The target was a bacterial ribonuclease HI family protein.

Target sequence: MSPNKTIKVHTDGASRGNPGDAAIGIAVYDEYGNTIATYNEYIGKQTNNYSEYSALVKSLELLHNVEINYDKIEFYSDSELMVNQLTGKYIIRNERLRDLSLKFKEEIRILGKPFEIFHVSREDNKDADKLANEALNEVLKPKK

Starting nanobody, numbered sequentially along its chain: EVQLVESGGGLVQAGGSLRLSCVASGITIEDDWVAWYRQPPGNERDWVATIFIGLTFYADSVKGRFTVSRDNAKNTLYLQMNSLEPEDTATYYCWDDDNYIWGQGTLVTVSS

Predicted complex (target, then binder):
Amino acid sequence: MSPNKTIKVHTDGASRGNPGDAAIGIAVYDEYGNTIATYNEYIGKQTNNYSEYSALVKSLELLHNVEINYDKIEFYSDSELMVNQLTGKYIIRNERLRDLSLKFKEEIRILGKPFEIFHVSREDNKDADKLANEALNEVLKPKK
Amino acid sequence: EVQLVESGGGLVQAGGSLRLSCVASGITIEDDWVAWYRQPPGNERDWVATIFIGLTFYADSVKGRFTVSRDNAKNTLYLQMNSLEPEDTATYYCWDDDNYIWGQGTLVTVSS
Repeated sequence: MSPNKTIKVHTDGASRGNPGDAAIGIAVYDEYGNTIATYNEYIGKQTNNYSEYSALVKSLELLHNVEINYDKIEFYSDSELMVNQLTGKYIIRNERLRDLSLKFKEEIRILGKPFEIFHVSREDNKDADKLANEALNEVLKPKK
Repeated sequence: EVQLVESGGGLVQAGGSLRLSCVASGITIEDDWVAWYRQPPGNERDWVATIFIGLTFYADSVKGRFTVSRDNAKNTLYLQMNSLEPEDTATYYCWDDDNYIWGQGTLVTVSS
């Protein structure tokens, strides 16, 4: 297993209000940028930050089912708060976010792979953003 | 009863080194998300370094000078501090994020 193979995971949480109708979007790529998996889901009424964490935790569940070999995970999020909380720069004080962070830690322990987490602009996270908004739009379609 | 107890603080001249220890009792920290924070006199508590399972993260201000590690057999978290500067003067605290507990702190004073 000579080359270190990196799997790249983009996540986004979207909400219409804080709290408001919320959804998650996830896009998984191999090291060459090929799409391995996508996922989106409406998650009910949630805050912006809860939605961001929910997307991250769900992405780990999806990684249990990825059939390609990889040695390392790179997470990408446009939530500066979440990225800083998960590196330790900020302490998580919100109980609901802390519960999700503990679940994230548990899933990482199970996967047993090294990871990095990066803050990126919304422009550099647009596939995950689009997936989240599509799930929201599907549920929120006007009806007469 | 659960506690984290820091030790190894003291007075050191600029350019010197210290090694801080944080001994956990009542819990096992082997796989925990544990970290060092510091509170300079009259200032807010700042993040220094984190270790989680084998991954380490460092604040930009200490990168290359400080090393976080742990010894699971001793249930102890360490912070090796090299090339100390007066700006490193602070009370240093151990934090276990999994159990949401702080240590009592150990004072480090770096003289010019």

All structures and binding effects here are model predictions, and experiments might tell a different story.

We began with D31Q+F57V+D97W+N99G, which the calculation strongly disfavored. No reliable bound arrangement emerged. In the starting binder, D97 of the CDR3 loop had formed a salt bridge with target K105, and F57 of CDR2 had rested against target T87. Removing that charge and shrinking that side chain could both have hurt, but four simultaneous swaps left the cause open. The starting design remained our template, the best design so far.

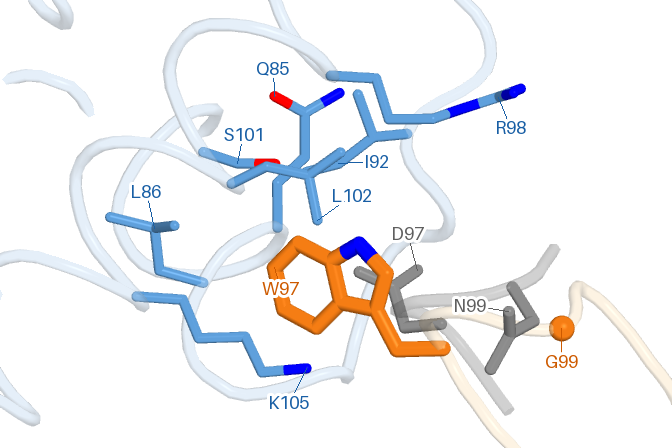
D97W and N99G near target R98, L102 and K105, with old side chains in gray, new ones in orange and target residues in blue. Only one of the repeated predictions is pictured each time, with dashes for its possible hydrogen bonds; the text counts only contacts that most of the models share.

With the next candidate, F57W, computed binding went up. The binder's phenylalanine had lain against target T87; tryptophan kept that contact and also reached F115, on a target strand. The larger ring system probably helped by covering more nonpolar surface. This became the template.

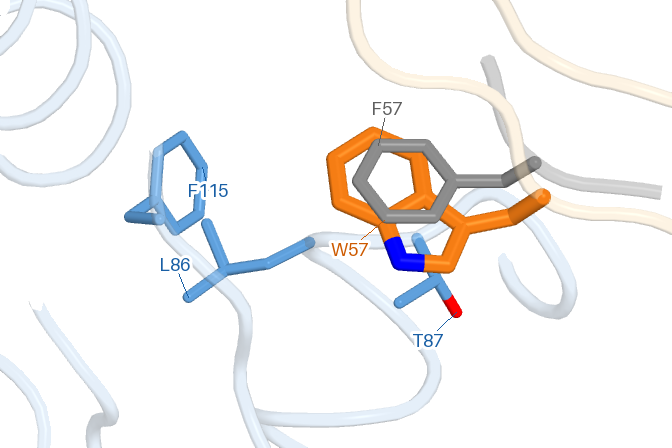
F57W with target L86, T87 and F115.

Then came D97S, and computed binding fell sharply. Serine preserved the backbone hydrogen bond with target R98 but could not make the salt bridge to K105. Contacts shifted in the binder's CDR1 loop too: D31 and D32 engaged K105, while W33 came away from target T87 and G88. So an acid at binder position 97 appeared to matter, perhaps by holding the neighboring contacts in register. We kept the aspartate.

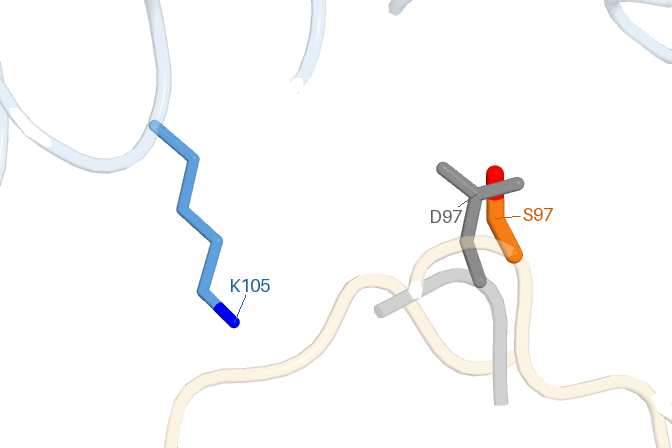
D97S with target K105.

I53L, in CDR2, left computed binding essentially unchanged. The isoleucine had only grazed I108 and R109 on a target helix. Leucine settled against R109, and binder L55 picked up target E116, yet these additions brought no clear advantage, and the template stayed as it was.

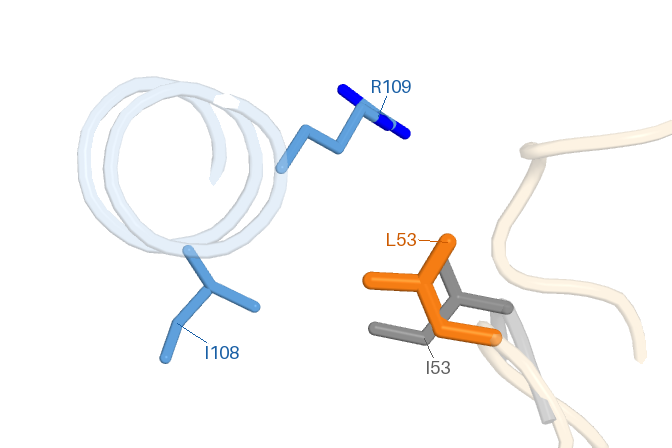
I53L with target I108 and R109.

The swap W33F, in CDR1, was favored by the calculation. In the template, tryptophan had lain against target L86, T87, G88 and K105 and donated a hydrogen bond to the L86 backbone. Phenylalanine gave up that bond but touched all four residues. Around it, binder T50, L55 and W95 gained packing against target T87, P114 and I91, respectively, while binder W47 lost T87. The smaller ring may have let the surfaces sit together more comfortably. F33 joined W57 in the template.

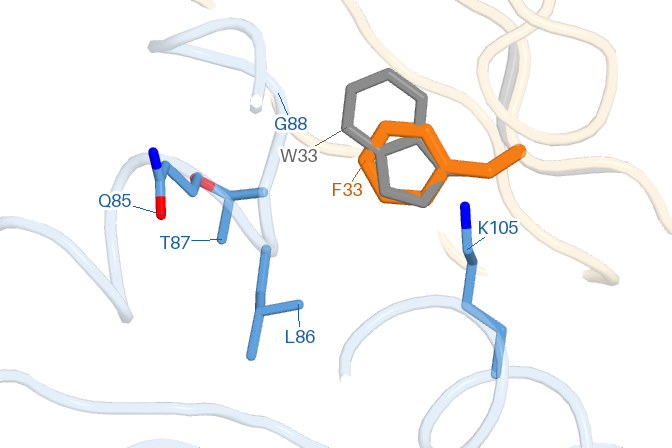
W33F with target L86, T87, G88 and K105.

Returning to position 57 with W57Q, we saw computed binding go down. Glutamine still touched target T87 but no longer reached F115. The binder also lost the contact from L55 to target P114, and a salt bridge that D97 by now made with target R98. Together with F57W, this suggested that a broad aromatic face suits the site better than a flexible polar chain. W57 stayed.

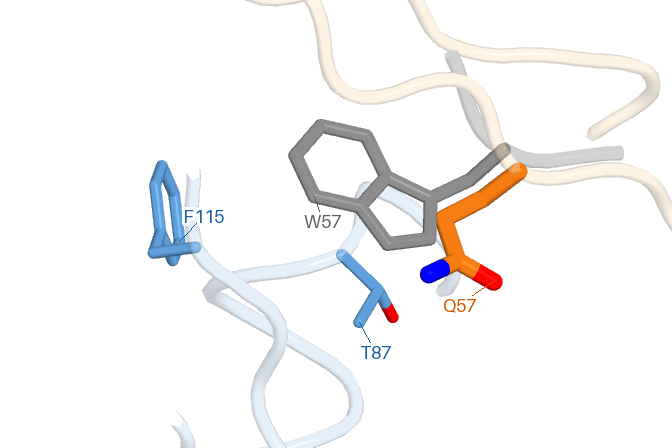
W57Q with target T87 and F115.

The calculation disfavored D32T, in CDR1. Both the old and the new side chain merely brushed target R109, so direct contacts explained little. Farther off, binder Y100 gained target I91, while the L55 contact with target P114 and the D97 bridge to target R98 disappeared. Losing a negative charge near a basic surface was one possible cause. The template kept D32.

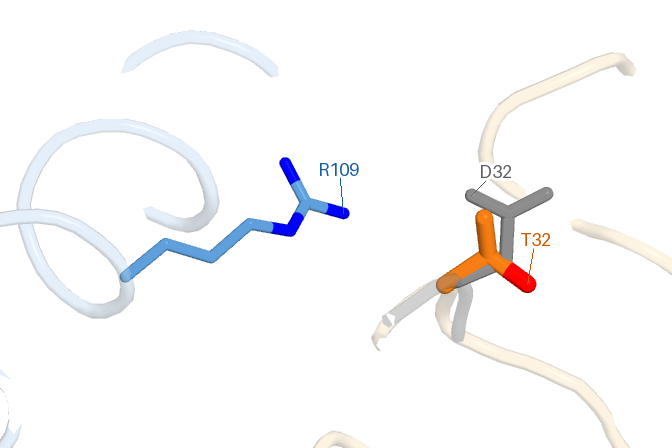
D32T with target R109.

For F33E, computed binding dropped steeply, and the model could not place the binder with confidence. The ring had covered target L86, T87, G88 and K105. You might expect a glutamate to welcome that lysine, but the rest of the patch is uncharged, and burying a carboxylate there would probably cost too much in lost contact with water. We retained phenylalanine.

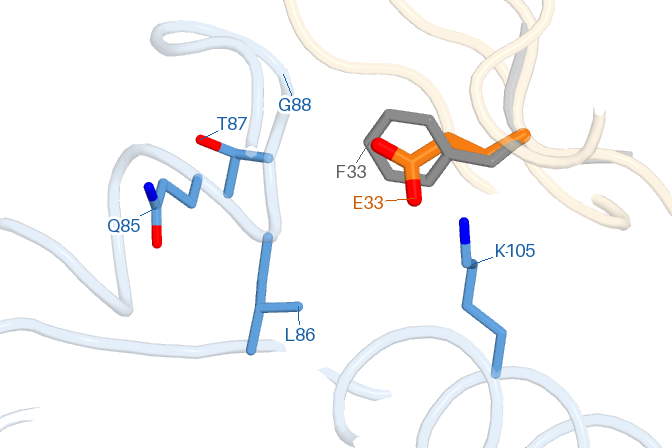
F33E laid onto the earlier design's pose, with target L86, T87, G88 and K105.

Next was I53L+G54Q+L55A+Y100R, and computed binding went up. In CDR2, L53 now leaned on both target I108 and R109, and Q54 grazed K113 and P114, where glycine had made no lasting contact. A55 held on to target F115 but let go of P114, and binder W57 extended to target I117. In CDR3, R100 lay against target R98, as the tyrosine had, and added a salt bridge to E95, at the price of bringing two positive charges close together.

The new bridge and the adjusted CDR2 packing were both plausible contributors. I53L alone had been neutral in an earlier template, and no single swap could take the credit here. All four were carried forward.

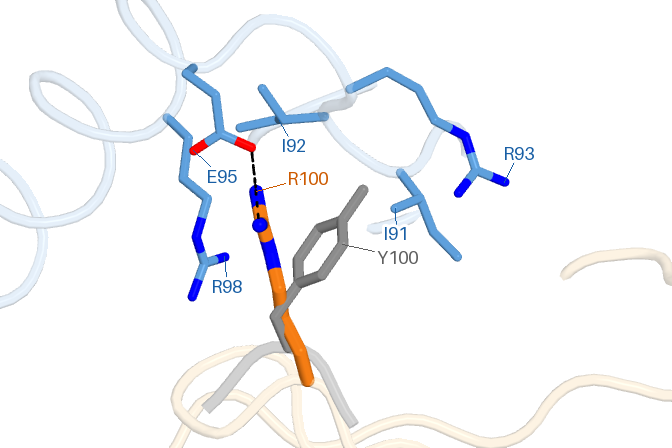
Y100R with target I91, E95 and R98.

D31E+D97Y+D98N+R100I was heavily disfavored by the calculation. Binder E31 formed a salt bridge with target R109, and Y97 spread over target I92, R98, L102 and K105, with a hydrogen bond to S101. But the bridges from binder D97 to R98 and K105 were gone, as were those from D98 to K105 and R109, and N98 hardly met the target. I100 could not pair with target E95 either. The likely lesson was that extra packing could not replace the CDR3 charge network. The template was unchanged.

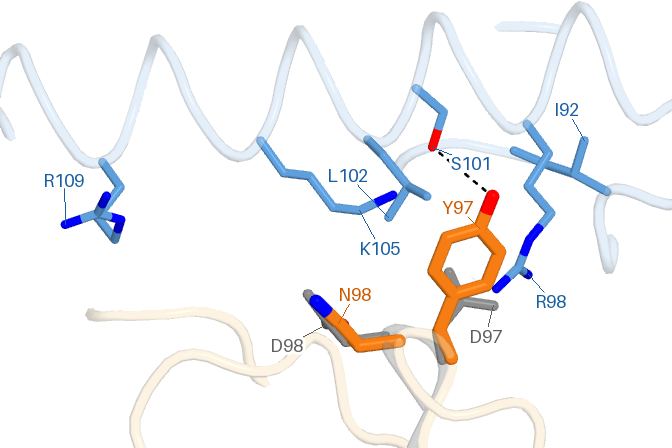
D97Y and D98N with target R98, S101, L102, K105 and R109.

With F33L+T50D+A55P+R100D, computed binding went far down, and no dependable complex was predicted. Binder T50, in CDR2, had hydrogen-bonded to the backbone of target T87, and aspartate there lacked the hydroxyl donor. D100 would have put an acid where arginine had paired with target E95, while proline could have strained CDR2 and leucine removed the ring at 33. We could not separate these possibilities, and kept none of the swaps.

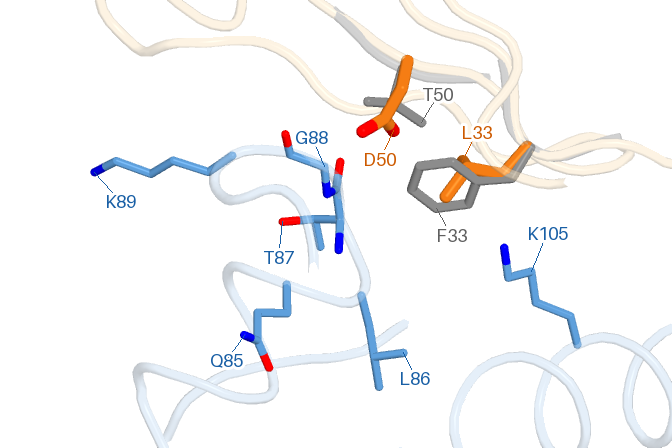
F33L and T50D laid onto the earlier design's pose, with target L86, T87, G88 and K105.

The single swap L53R sent computed binding down a long way. Arginine stayed against target R109 but lost I108. Binder F33 also left L86, T87 and G88 and met target F115 instead, and a new bridge from binder D31 to target R109 did not compensate. A long positive side chain beside the target's own arginine may have pushed the interface out of position. Leucine remained.

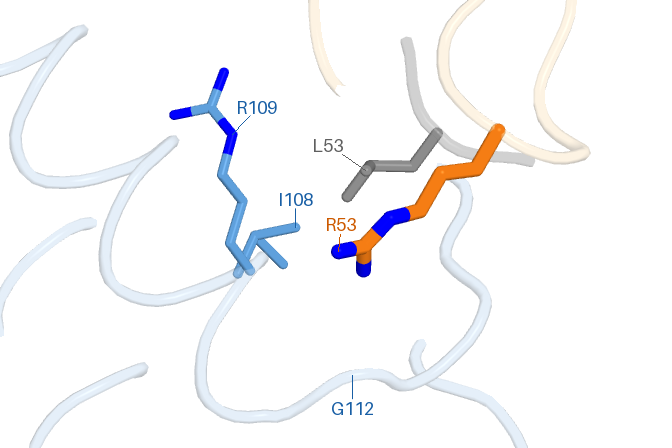
L53R with target I108, R109 and G112.

The calculation strongly disfavored T50Q+D97N+D98G+R100K, and offered no trustworthy binding geometry. Lysine preserved the charge at binder position 100, but both CDR3 aspartates, the partners of target R98, K105 and R109, were removed. Glutamine also put a longer side chain where T50 had fitted against target T87. The result agreed with the earlier evidence for the acids, without isolating them, and the template stood.

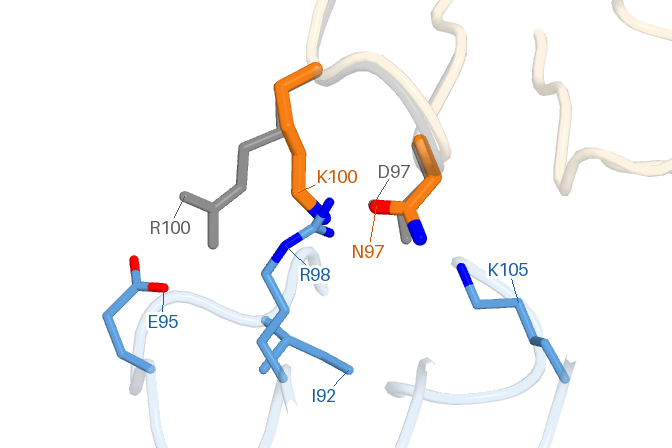
R100K and D97N laid onto the earlier design's pose, with target E95, R98 and K105.

For E30A+F33L+Q54E+R100Y, computed binding held about level. Binder position 30 made no steady contact before or after, and E54 lost glutamine's light touch on the target. L33 kept only target K105. Y100 gave up the E95 bridge, but lay against target I91 and R98 and hydrogen-bonded to the I92 backbone. In the binder's framework, Y37 and W47 gained hydrogen bonds to the backbones of target K89 and G88. Gains may have offset losses; evidently neither F33 nor R100 was indispensable in this combination. We stayed with the template.

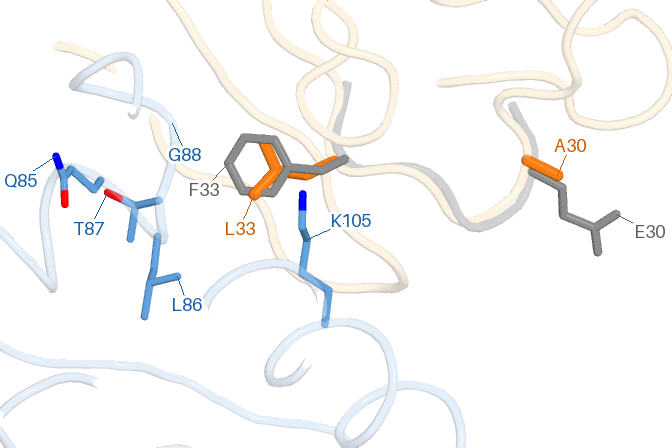
F33L and E30A with target L86, T87, G88 and K105.

F33L+F52T+A55S+R100K brought a large fall in computed binding. Binder F52, in CDR2, had spanned target K105, I108, R109 and F115, whereas threonine made no lasting contact. L33 again touched only K105, and K100 stayed near the like-charged target R98 without bridging to E95. New hydrogen bonds from binder S55 and Q54 to the target backbone did not make up the difference. Since L33 had been tolerated in other company, losing F52 was a leading suspect, though an unproven one. Nothing was adopted.

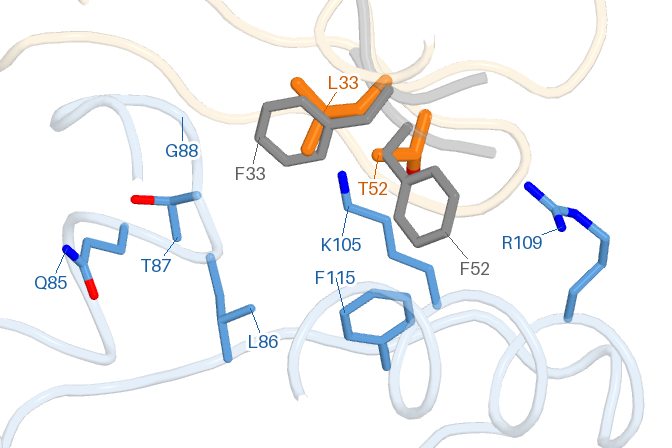
F33L and F52T with target L86, T87, K105, R109 and F115.

D31E on its own made no appreciable difference to computed binding. The binder residue kept both its negative charge and its backbone hydrogen bond with target R109, so the extra methylene apparently mattered little. The template kept D31.

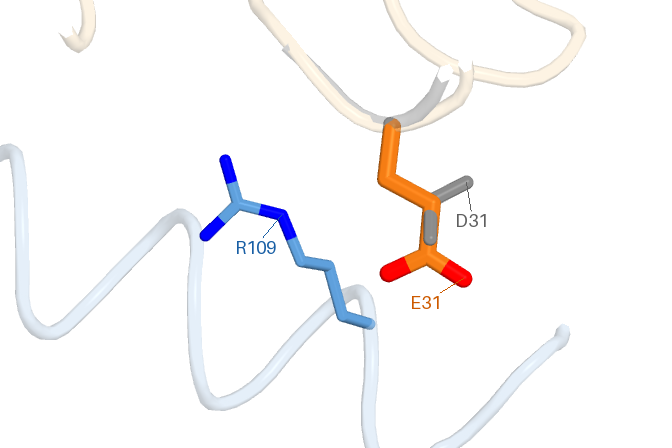
D31E with target R109.

The best design overall therefore carried W33F+I53L+G54Q+L55A+F57W+Y100R. Its computed binding was far above that of the starting nanobody, and its interface was predicted with confidence.

Final sequence: EVQLVESGGGLVQAGGSLRLSCVASGITIEDDFVAWYRQPPGNERDWVATIFLQATWYADSVKGRFTVSRDNAKNTLYLQMNSLEPEDTATYYCWDDDNRIWGQGTLVTVSS

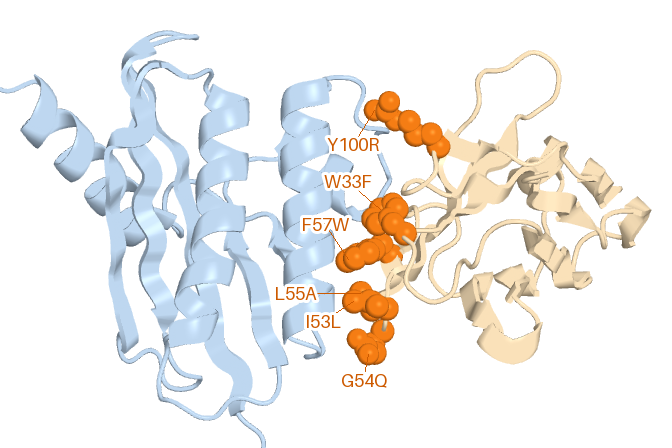
The whole final complex, with the target in pale blue, the binder in pale orange and side chains that differ from the start as orange spheres.

So what does this target want from a binder? The predictions favor acids at binder positions 97 and 98, facing the basic row of target R98, K105 and R109, with the most direct evidence for D97. They also prefer aspartate to threonine at 32, and accept either acid at 31.

Beside those charges, the predictions favor nonpolar packing: phenylalanine at binder 33 over target L86 to G88, tryptophan at 57 across T87, F115 and I117, and leucine or isoleucine at 53 near I108 and R109. Binder F52 and T50 seem worth preserving, although they were only changed in groups. Binder Y37, W47, W95 and W102, never varied, supplied aromatic contacts to the target loop at G88, K89 and I91. At binder 100, either arginine reaching target E95 or tyrosine packing on R98 appeared workable.

The predictions argue against neutralizing the CDR3 acids, placing an acid at 33 or arginine at 53, and trading the tryptophan at 57 for a flexible polar side chain. They favor keeping the charge pairs and the ring packing together, since new contacts elsewhere often failed to repay their loss.